The target is the phosphocarrier protein HPr from Treponema pallidum: MVVKTVRVLNRAGVHARPAALIVQAASRFDSKIMLVRDTIRVNAKSIMGVMAMAAGCGSELELVVEGPDEVAALSAIERLFQNKFEEE

Our starting nanobody, numbered sequentially along its chain, is: EVQLVESGGGLVQPGRSLTLSCAASGFTYSGTFYGWYRQAPGKQRELVAAINDVETASIDSVRGRFTISRDNAKNSIYLQMNSLRPEDTALYYCARVDVNLPTGEVTEYWGQGTQVTVSS

Predicted starting complex, target first:
């Protein structure tokens, strides 16, 4: 299991397009991938869960990944946050 | 042509209830999801609740108070809003969001909005 804090850096936050990018990337891996904000835990492979998390700009989330490809999965999802989902 | 028309907004006192309706019209495929969004003055538009063919979800601040539902026979999406608070005051939009996960393409369809004002 690997855990890392990620931060929402794009101005619009995790709206429909960033949510789609997260789900698309997460679905490529066998590992269990969770995004955690306070008491809210969502499956990163679920578009409804990621949307309902409603993470705005500046939000910090725990990225929790456990499985056979957990290191690669963590890196792929972390990169989306670092690149601001290709948005300003 | 996809059209979304919201109705049911109004001025209500704190603690009261409202039901918002969204009539979807035009040629429609099963989309990824439908959602209710809201935008208060000076704030960004935010998701409130969403529904697809499998499940519903809502943001934490409205959990237990707002319920999204749909009636496929009437092509309508509803938002039942209970225990309304002044901070729920916003322009409420119905939206359909189509997500093509293999390509990452997102298409959004928006209504014009219905105003909800919660005030003494």
């Amino acid at each position: 299991m690997v855990v890392k804090t990620v931060r929402v850096l794009n101005r619009a936050g995790v709206h429909a397009r960033p949510a789609a990018l997260i789900v698309q990337a997460a679905s490529r891996f066998d590992s269990k991938i969770m995004l955690v904000r306070d008491t809210i835990r969502v499956n990163a492979k679920s578009i409804m869960g990621v949307m309902a998390m409603a993470a705005g700009c500046g939000s910090e989330l725990e990225l929790v990944v456990e499985g056979p490809d957990e290191v690669a999965a963590l890196s792929a999802i972390e990169r989306l946050f670092q690149n601001k989902f290709e948005e300003e | 042509e996809v059209q979304l028309v919201e109705s049911g907004g109004g001025l209500v006192q704190p603690g009261r209830s409202l039901t918002l309706s969204c009539a979807a019209s035009g040629f429609t495929y099963s989309g990824t999801f439908y959602g209710w969004y809201r935008q208060a003055p000076g704030k960004q538009r935010e998701l409130v609740a969403a529904i697809n063919d499998v499940e519903t979800a809502s943001i934490d601040s409205v959990r237990g108070r707002f319920t999204i539902s749909r009636d496929n026979a009437k092509n309508s999406i509803y938002l039942q809003m209970n225990s309304l608070r002044p901070e729920d005051t916003a322009l409420y939009y119905c939206a359909r969001v189509d997500v093509n996960l293999p390509t990452g393409e997102v298409t959004e369809y928006w209504g014009q909005g219905t105003q909800v004002t919660v005030s003494s």

All the structures and outcomes here are computed, and none has been checked by experiment.

We begin with A57Y+I59Y+E108W. The binder's Ala57 rests against target Met48, its Ile59 grazes target Ala52 and Ala54, and its Glu108 just reaches target Ala16. Predicted binding is far weaker, so the start remains our working design. No reliable pose emerges, perhaps because three aromatic side chains add too much bulk.

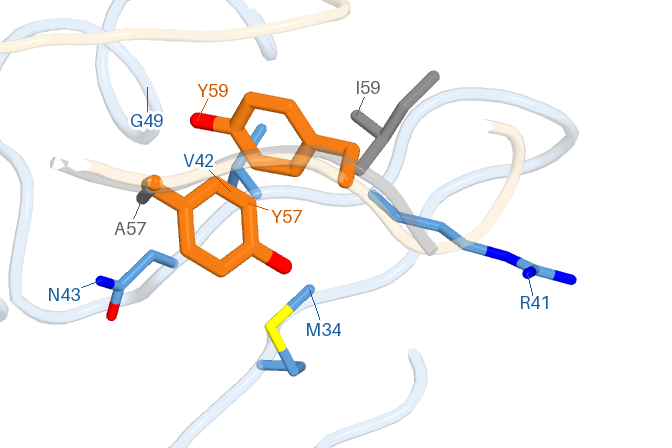
I59Y and A57Y near target Arg41, Val42 and Asn43, with the old binder overlaid on the new pose; old side chains are gray, new ones orange and target residues blue. The close-ups each come from a single predicted structure, whose polar contacts are dashed; the description keeps to bonds found in a majority of the models.

Next comes A50V+G104E+V106Q. The binder's Ala50 sits against target Met48, while in CDR3, Gly104 skims target Arg17 and Gln24, and Val106 leans on target Ala16 and Arg17. This is a much poorer predicted binder. Its placement is uncertain, though each replacement enlarges a side chain near the target, making crowding plausible.

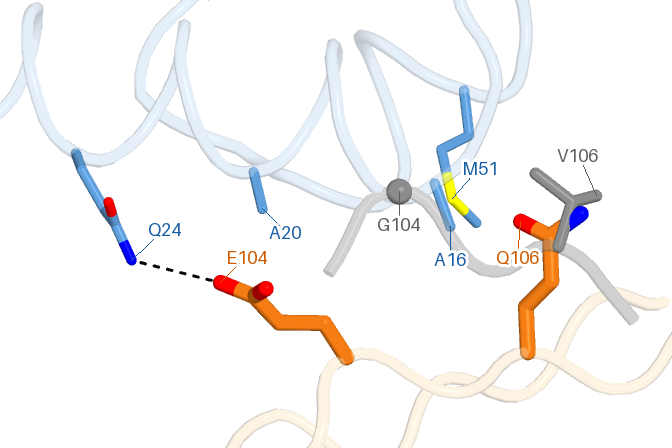
V106Q and G104E with target Ala16, Ala20, Gln24 and Met51, the old binder overlaid on the new pose.

Now take G31N+N52D+S58Y. On the binder, Gly31 has no consistent partner, Asn52 lies against target Met48, and Ser58 brushes target Ala52. Predicted binding becomes much weaker, with no dependable pose. One suspect is the charge that Asp52 would bring beside a nonpolar methionine.

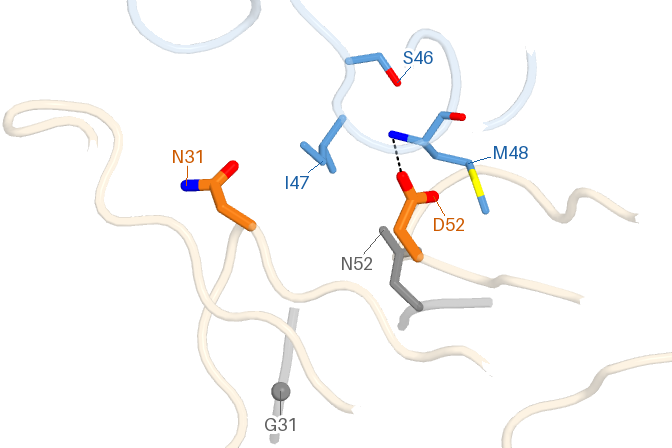
N52D and G31N with target Ser46, Ile47 and Met48.

A50F+S58Y puts rings at two CDR2 positions, where Ala50 meets target Met48 and Ser58 lightly touches target Ala52. The mutant is a far poorer predicted binder and cannot be placed reliably. Phenylalanine may simply not fit where the alanine's methyl group sits.

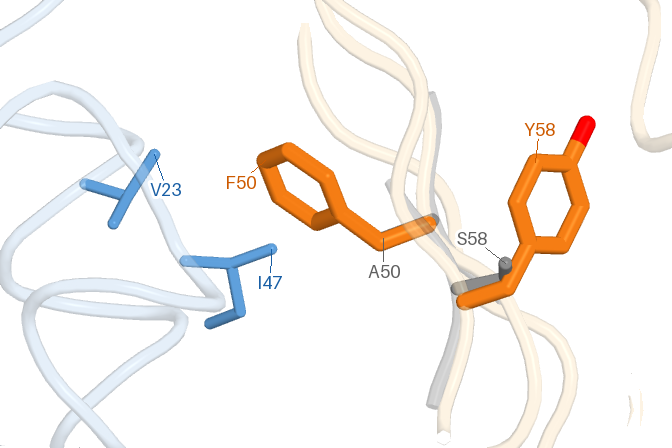
A50F and S58Y with target Val23 and Ile47, the old binder overlaid on the new pose.

In A50F+P102K+T103K, the same replacement beside target Met48 joins two in CDR3, where Pro102 makes a backbone hydrogen bond to target Gln24 and Thr103 grazes that glutamine. Again, predicted binding is far weaker. Without a trustworthy pose, we cannot separate the phenylalanine's bulk from the two added charges.

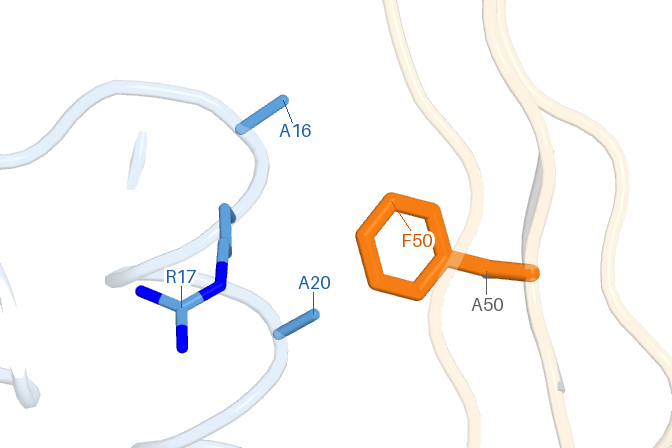
A50F with target Ala16, Arg17 and Ala20, the old binder overlaid on the new pose.

Consider N52F+L101N+T103Q. The binder's Asn52 contacts target Met48, and its Leu101 presses on target Val23 while bonding through the backbone to target Gln24, which binder Thr103 just reaches. We get a much poorer predicted binder, with an unsettled pose. Losing leucine's nonpolar surface could matter, as could crowding around the methionine.

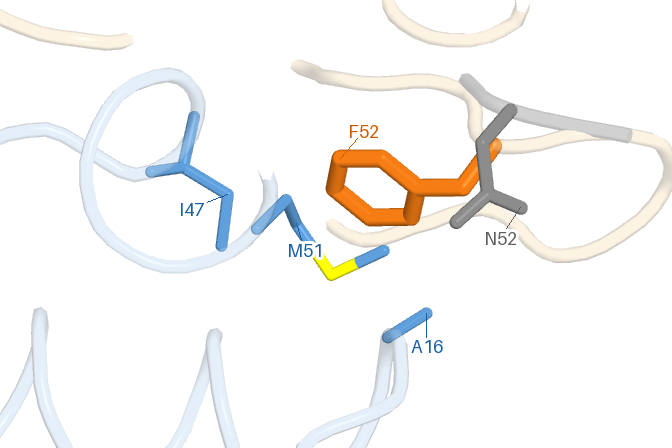
N52F with target Ala16, Ile47 and Met51, the old binder overlaid on the new pose.

Y29F+G31N+G104A changes two CDR1 residues with no regular target contact, plus the CDR3 glycine that skims target Arg17 and Gln24. Predicted binding is stronger, and all three replacements enter the working design. The binder's Ala104 now nestles against target Ala20, Leu21 and Gln24 and makes a backbone hydrogen bond to target Arg17. The CDR1 pair still makes no steady contact, so the likeliest explanation is a methyl group filling a small space along the helix, although this mutant does not isolate it.

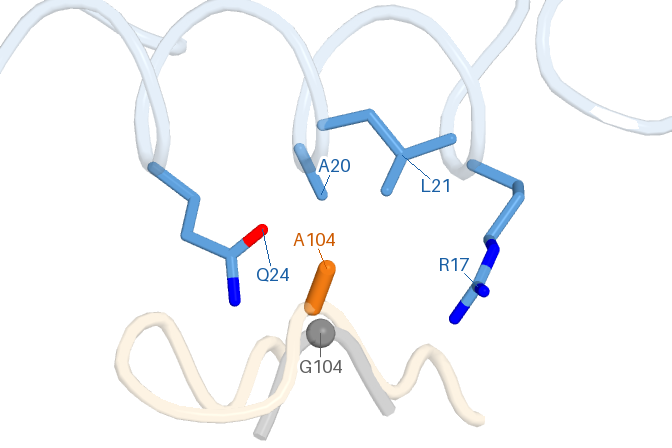
G104A with target Arg17, Ala20, Leu21 and Gln24.

A50I+V97M+A104S alters that helix-facing alanine, along with binder Ala50 on target Met48 and binder Val97, which grazes target Ala16. The result is far weaker predicted binding. The new Ser104 hydrogen-bonds to target Gln24 but lacks the bond to target Arg17. The new Ile50 reaches target Met48 and Met51, yet the binder's Phe33 and Leu47 lose their packing against Met51, and its Ala57 against Met48. The larger residue may be propping its neighbors away from the target.

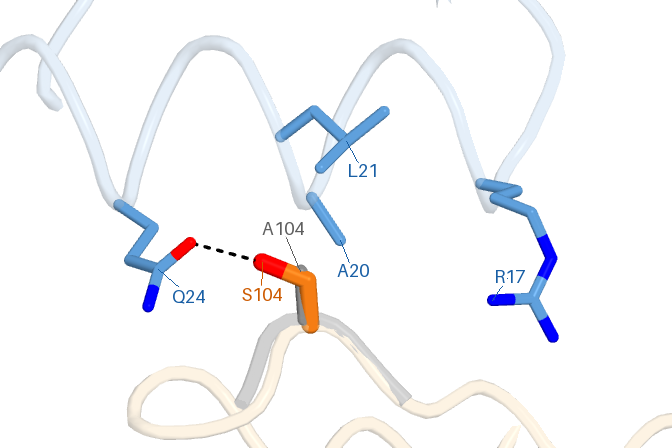
A104S with target Arg17, Ala20, Leu21 and Gln24.

With T56V+A57Y we return to CDR2, where Thr56 brushes target Met48 and Ala57 sits firmly against it. This makes a much poorer predicted binder, without a credible pose. Both mutants carrying Tyr57 behave this way, suggesting limited room there.

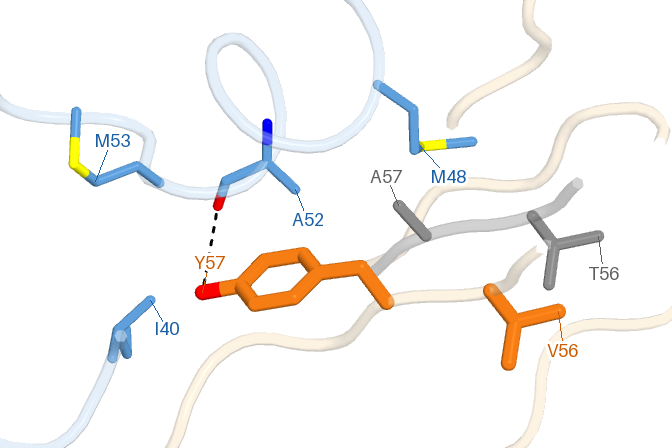
A57Y and T56V with target Ile40, Met48, Ala52 and Met53.

S58Y+A104G replaces the serine that grazes target Ala52 and the alanine seated against target Arg17, Ala20, Leu21 and Gln24. Predicted binding is probably weaker. The binder's Tyr58 gains no packing, and its Gly104 only skims those four helix residues, consistent with a useful role for the missing methyl group.

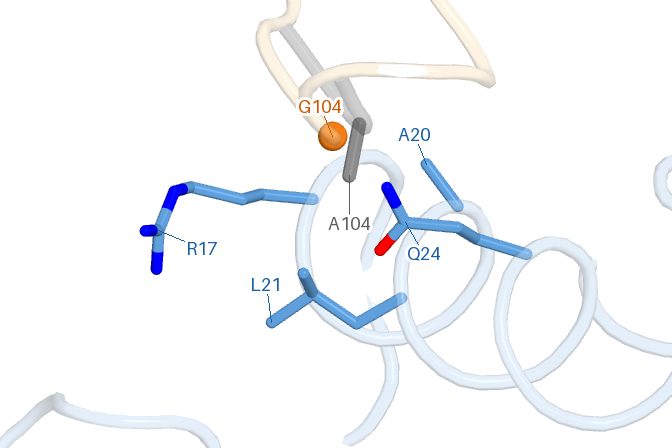
A104G with target Arg17, Ala20, Leu21 and Gln24.

V54T+A104G removes the same methyl from against the helix and changes binder Val54, which has no steady partner. Here predicted binding is far weaker. The glycine keeps the backbone bond to target Arg17 but loses the packing, which apparently outweighs a new contact between binder Leu101 and target Ala20. The binder's Thr54 stays out of contact, and the contacts do not explain why this loss is more pronounced than the previous one.

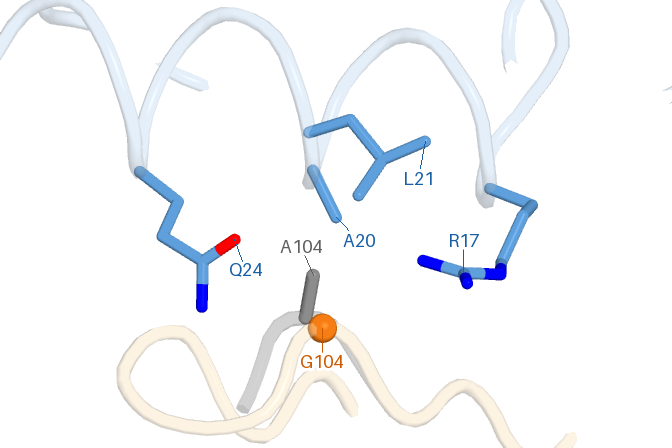
A104G in this mutant, again with target Arg17, Ala20, Leu21 and Gln24.

Now for F33L+V99W+V106W. The binder's Phe33 covers target Ile47, Met48 and Met51, its Val99 lightly touches target Ala20, and its Val106 rests on target Ala16. The mutant is a far poorer predicted binder. No pose is convincing, and two tryptophans may be more than the space along the helix allows.

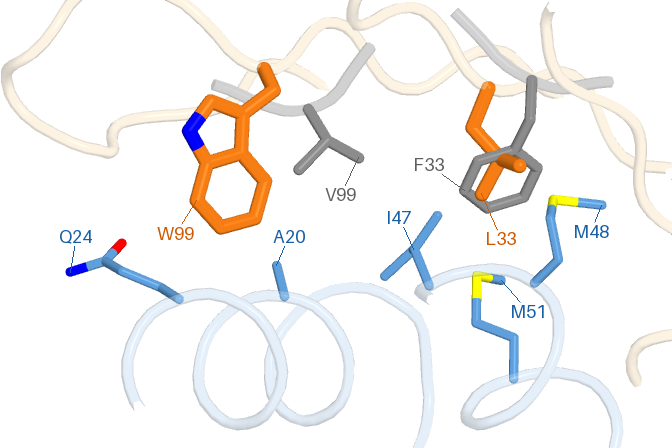
F33L and V99W with target Ala20, Gln24, Ile47, Met48 and Met51.

N52D+S58Y+A104G combines replacements at the asparagine on target Met48, the serine near target Ala52 and the alanine against the helix. Predicted binding comes out much weaker, with no reliable placement. A charge beside the methionine and the lost methyl group could both contribute.

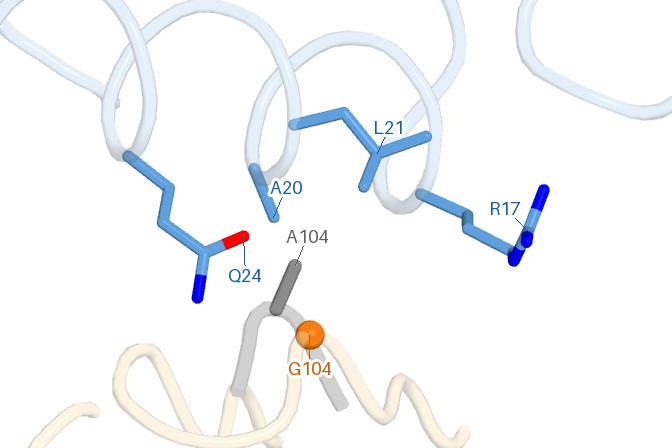
A104G alongside target Arg17, Ala20, Leu21 and Gln24.

P102S+E105R stays within CDR3, where Pro102 has its backbone bond to target Gln24 and Glu105 has no lasting contact. This is a better predicted binder, and it becomes the working design. The serine keeps the bond and the arginine finds no steady partner, so the contacts do not explain the gain. Altered loop flexibility or charge might.

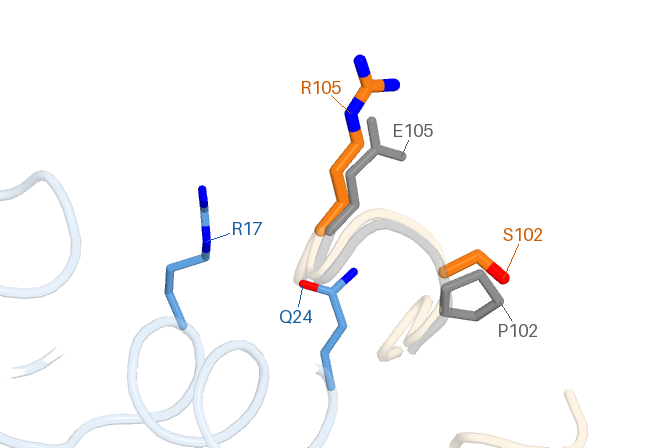
P102S and E105R with target Arg17 and Gln24.

In N31G+F33M+S58Y, the binder gives up the uninvolved Asn31, the ring covering target Ile47, Met48 and Met51, and the serine grazing target Ala52. Predicted binding is essentially unchanged, and we keep the working design. Of the ring's three partners, the new Met33 retains only target Met51. Binder Ala104 loses its bond to target Arg17, while binder Leu101 picks up target Ala20, perhaps in compensation. The binder's Tyr58 remains peripheral and seems tolerable here, so it may not be what hurts the earlier mutants.

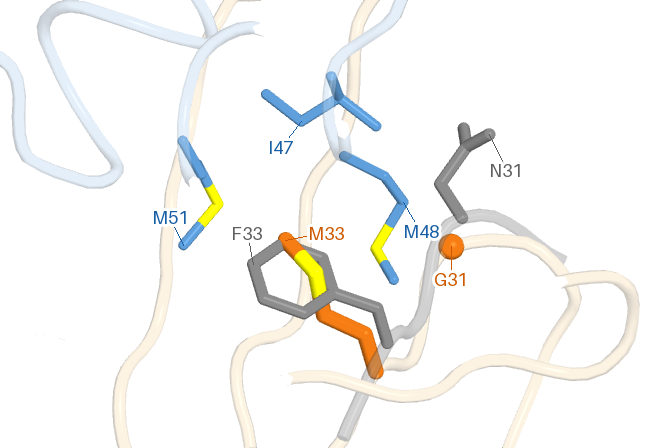
F33M and N31G with target Ile47, Met48 and Met51.

F29Y+F33M+V97I replaces that same ring, together with binder Phe29, which lacks steady contact, and binder Val97, which brushes target Ala16. Predicted binding is slightly stronger, and we carry all three forward. This time the binder's Met33 engages target Ile47, Met48 and Met51, its Ile97 grazes target Met51 as well as Ala16, and its Tyr29 stays uninvolved. A subtly closer nonpolar fit is plausible, though no single replacement can take the credit.

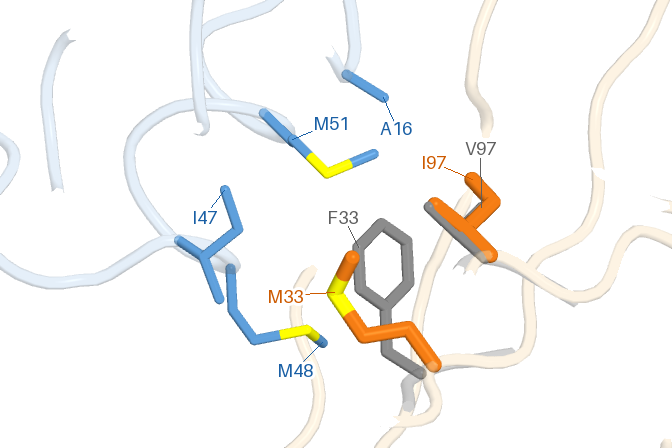
F33M and V97I with target Ala16, Ile47, Met48 and Met51.

Then there is E55S+I97W+S102Y. The binder's Glu55 lies against target Met48, its Ile97 skims target Ala16 and Met51, and its Ser102 bonds through the backbone to target Gln24. We get far weaker predicted binding and an uncertain pose. The two rings may crowd the interface, while the shorter serine may lose touch with Met48.

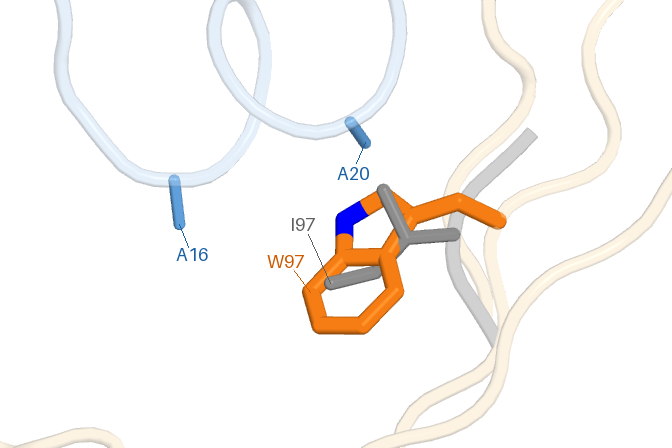
I97W with target Ala16 and Ala20, the old binder overlaid on the new pose.

The best design overall is therefore the working design reached with F29Y+F33M+V97I, which differs from the start by G31N+F33M+V97I+P102S+G104A+E105R. It is a far better predicted binder than the start, and its interface is modelled with moderate confidence. Its sequence is: EVQLVESGGGLVQPGRSLTLSCAASGFTYSNTMYGWYRQAPGKQRELVAAINDVETASIDSVRGRFTISRDNAKNSIYLQMNSLRPEDTALYYCARIDVNLSTARVTEYWGQGTQVTVSS

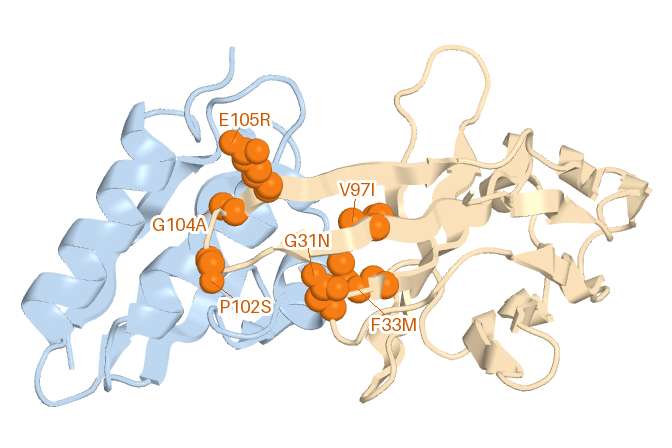
The whole final complex, with the target pale blue, the binder pale orange and side chains that differ from the start as orange spheres.

So what does this target want? The predictions favor close, mostly nonpolar packing on two patches. On one, binder Met33 covers target Ile47, Met48 and Met51, a job phenylalanine also does. The binder's Ala50, Asn52, Glu55 and Ala57 surround target Met48, while its Leu47, Ile59 and Asp60 extend the contact across target Met51, Ala52 and Ile40.

On the other, CDR3 follows the target helix, with Leu101 on target Val23, Val106 on target Ala16 and Ala104 on target Ala20 and Leu21. Backbone hydrogen bonds link binder Leu101 and Ser102 to target Gln24, and binder Ala104 to target Arg17.

For the binder, then, the predictions favor alanine at 50, 57 and 104, a modest neutral residue at 52, and medium-sized nonpolar side chains at 97, 101 and 106. They argue against glycine at 104, a negative charge at 52, and large rings at 50, 57, 97, 99 or 106. Those warnings are inferred from combined replacements, but they point the same way: fill small gaps without displacing the neighboring contacts.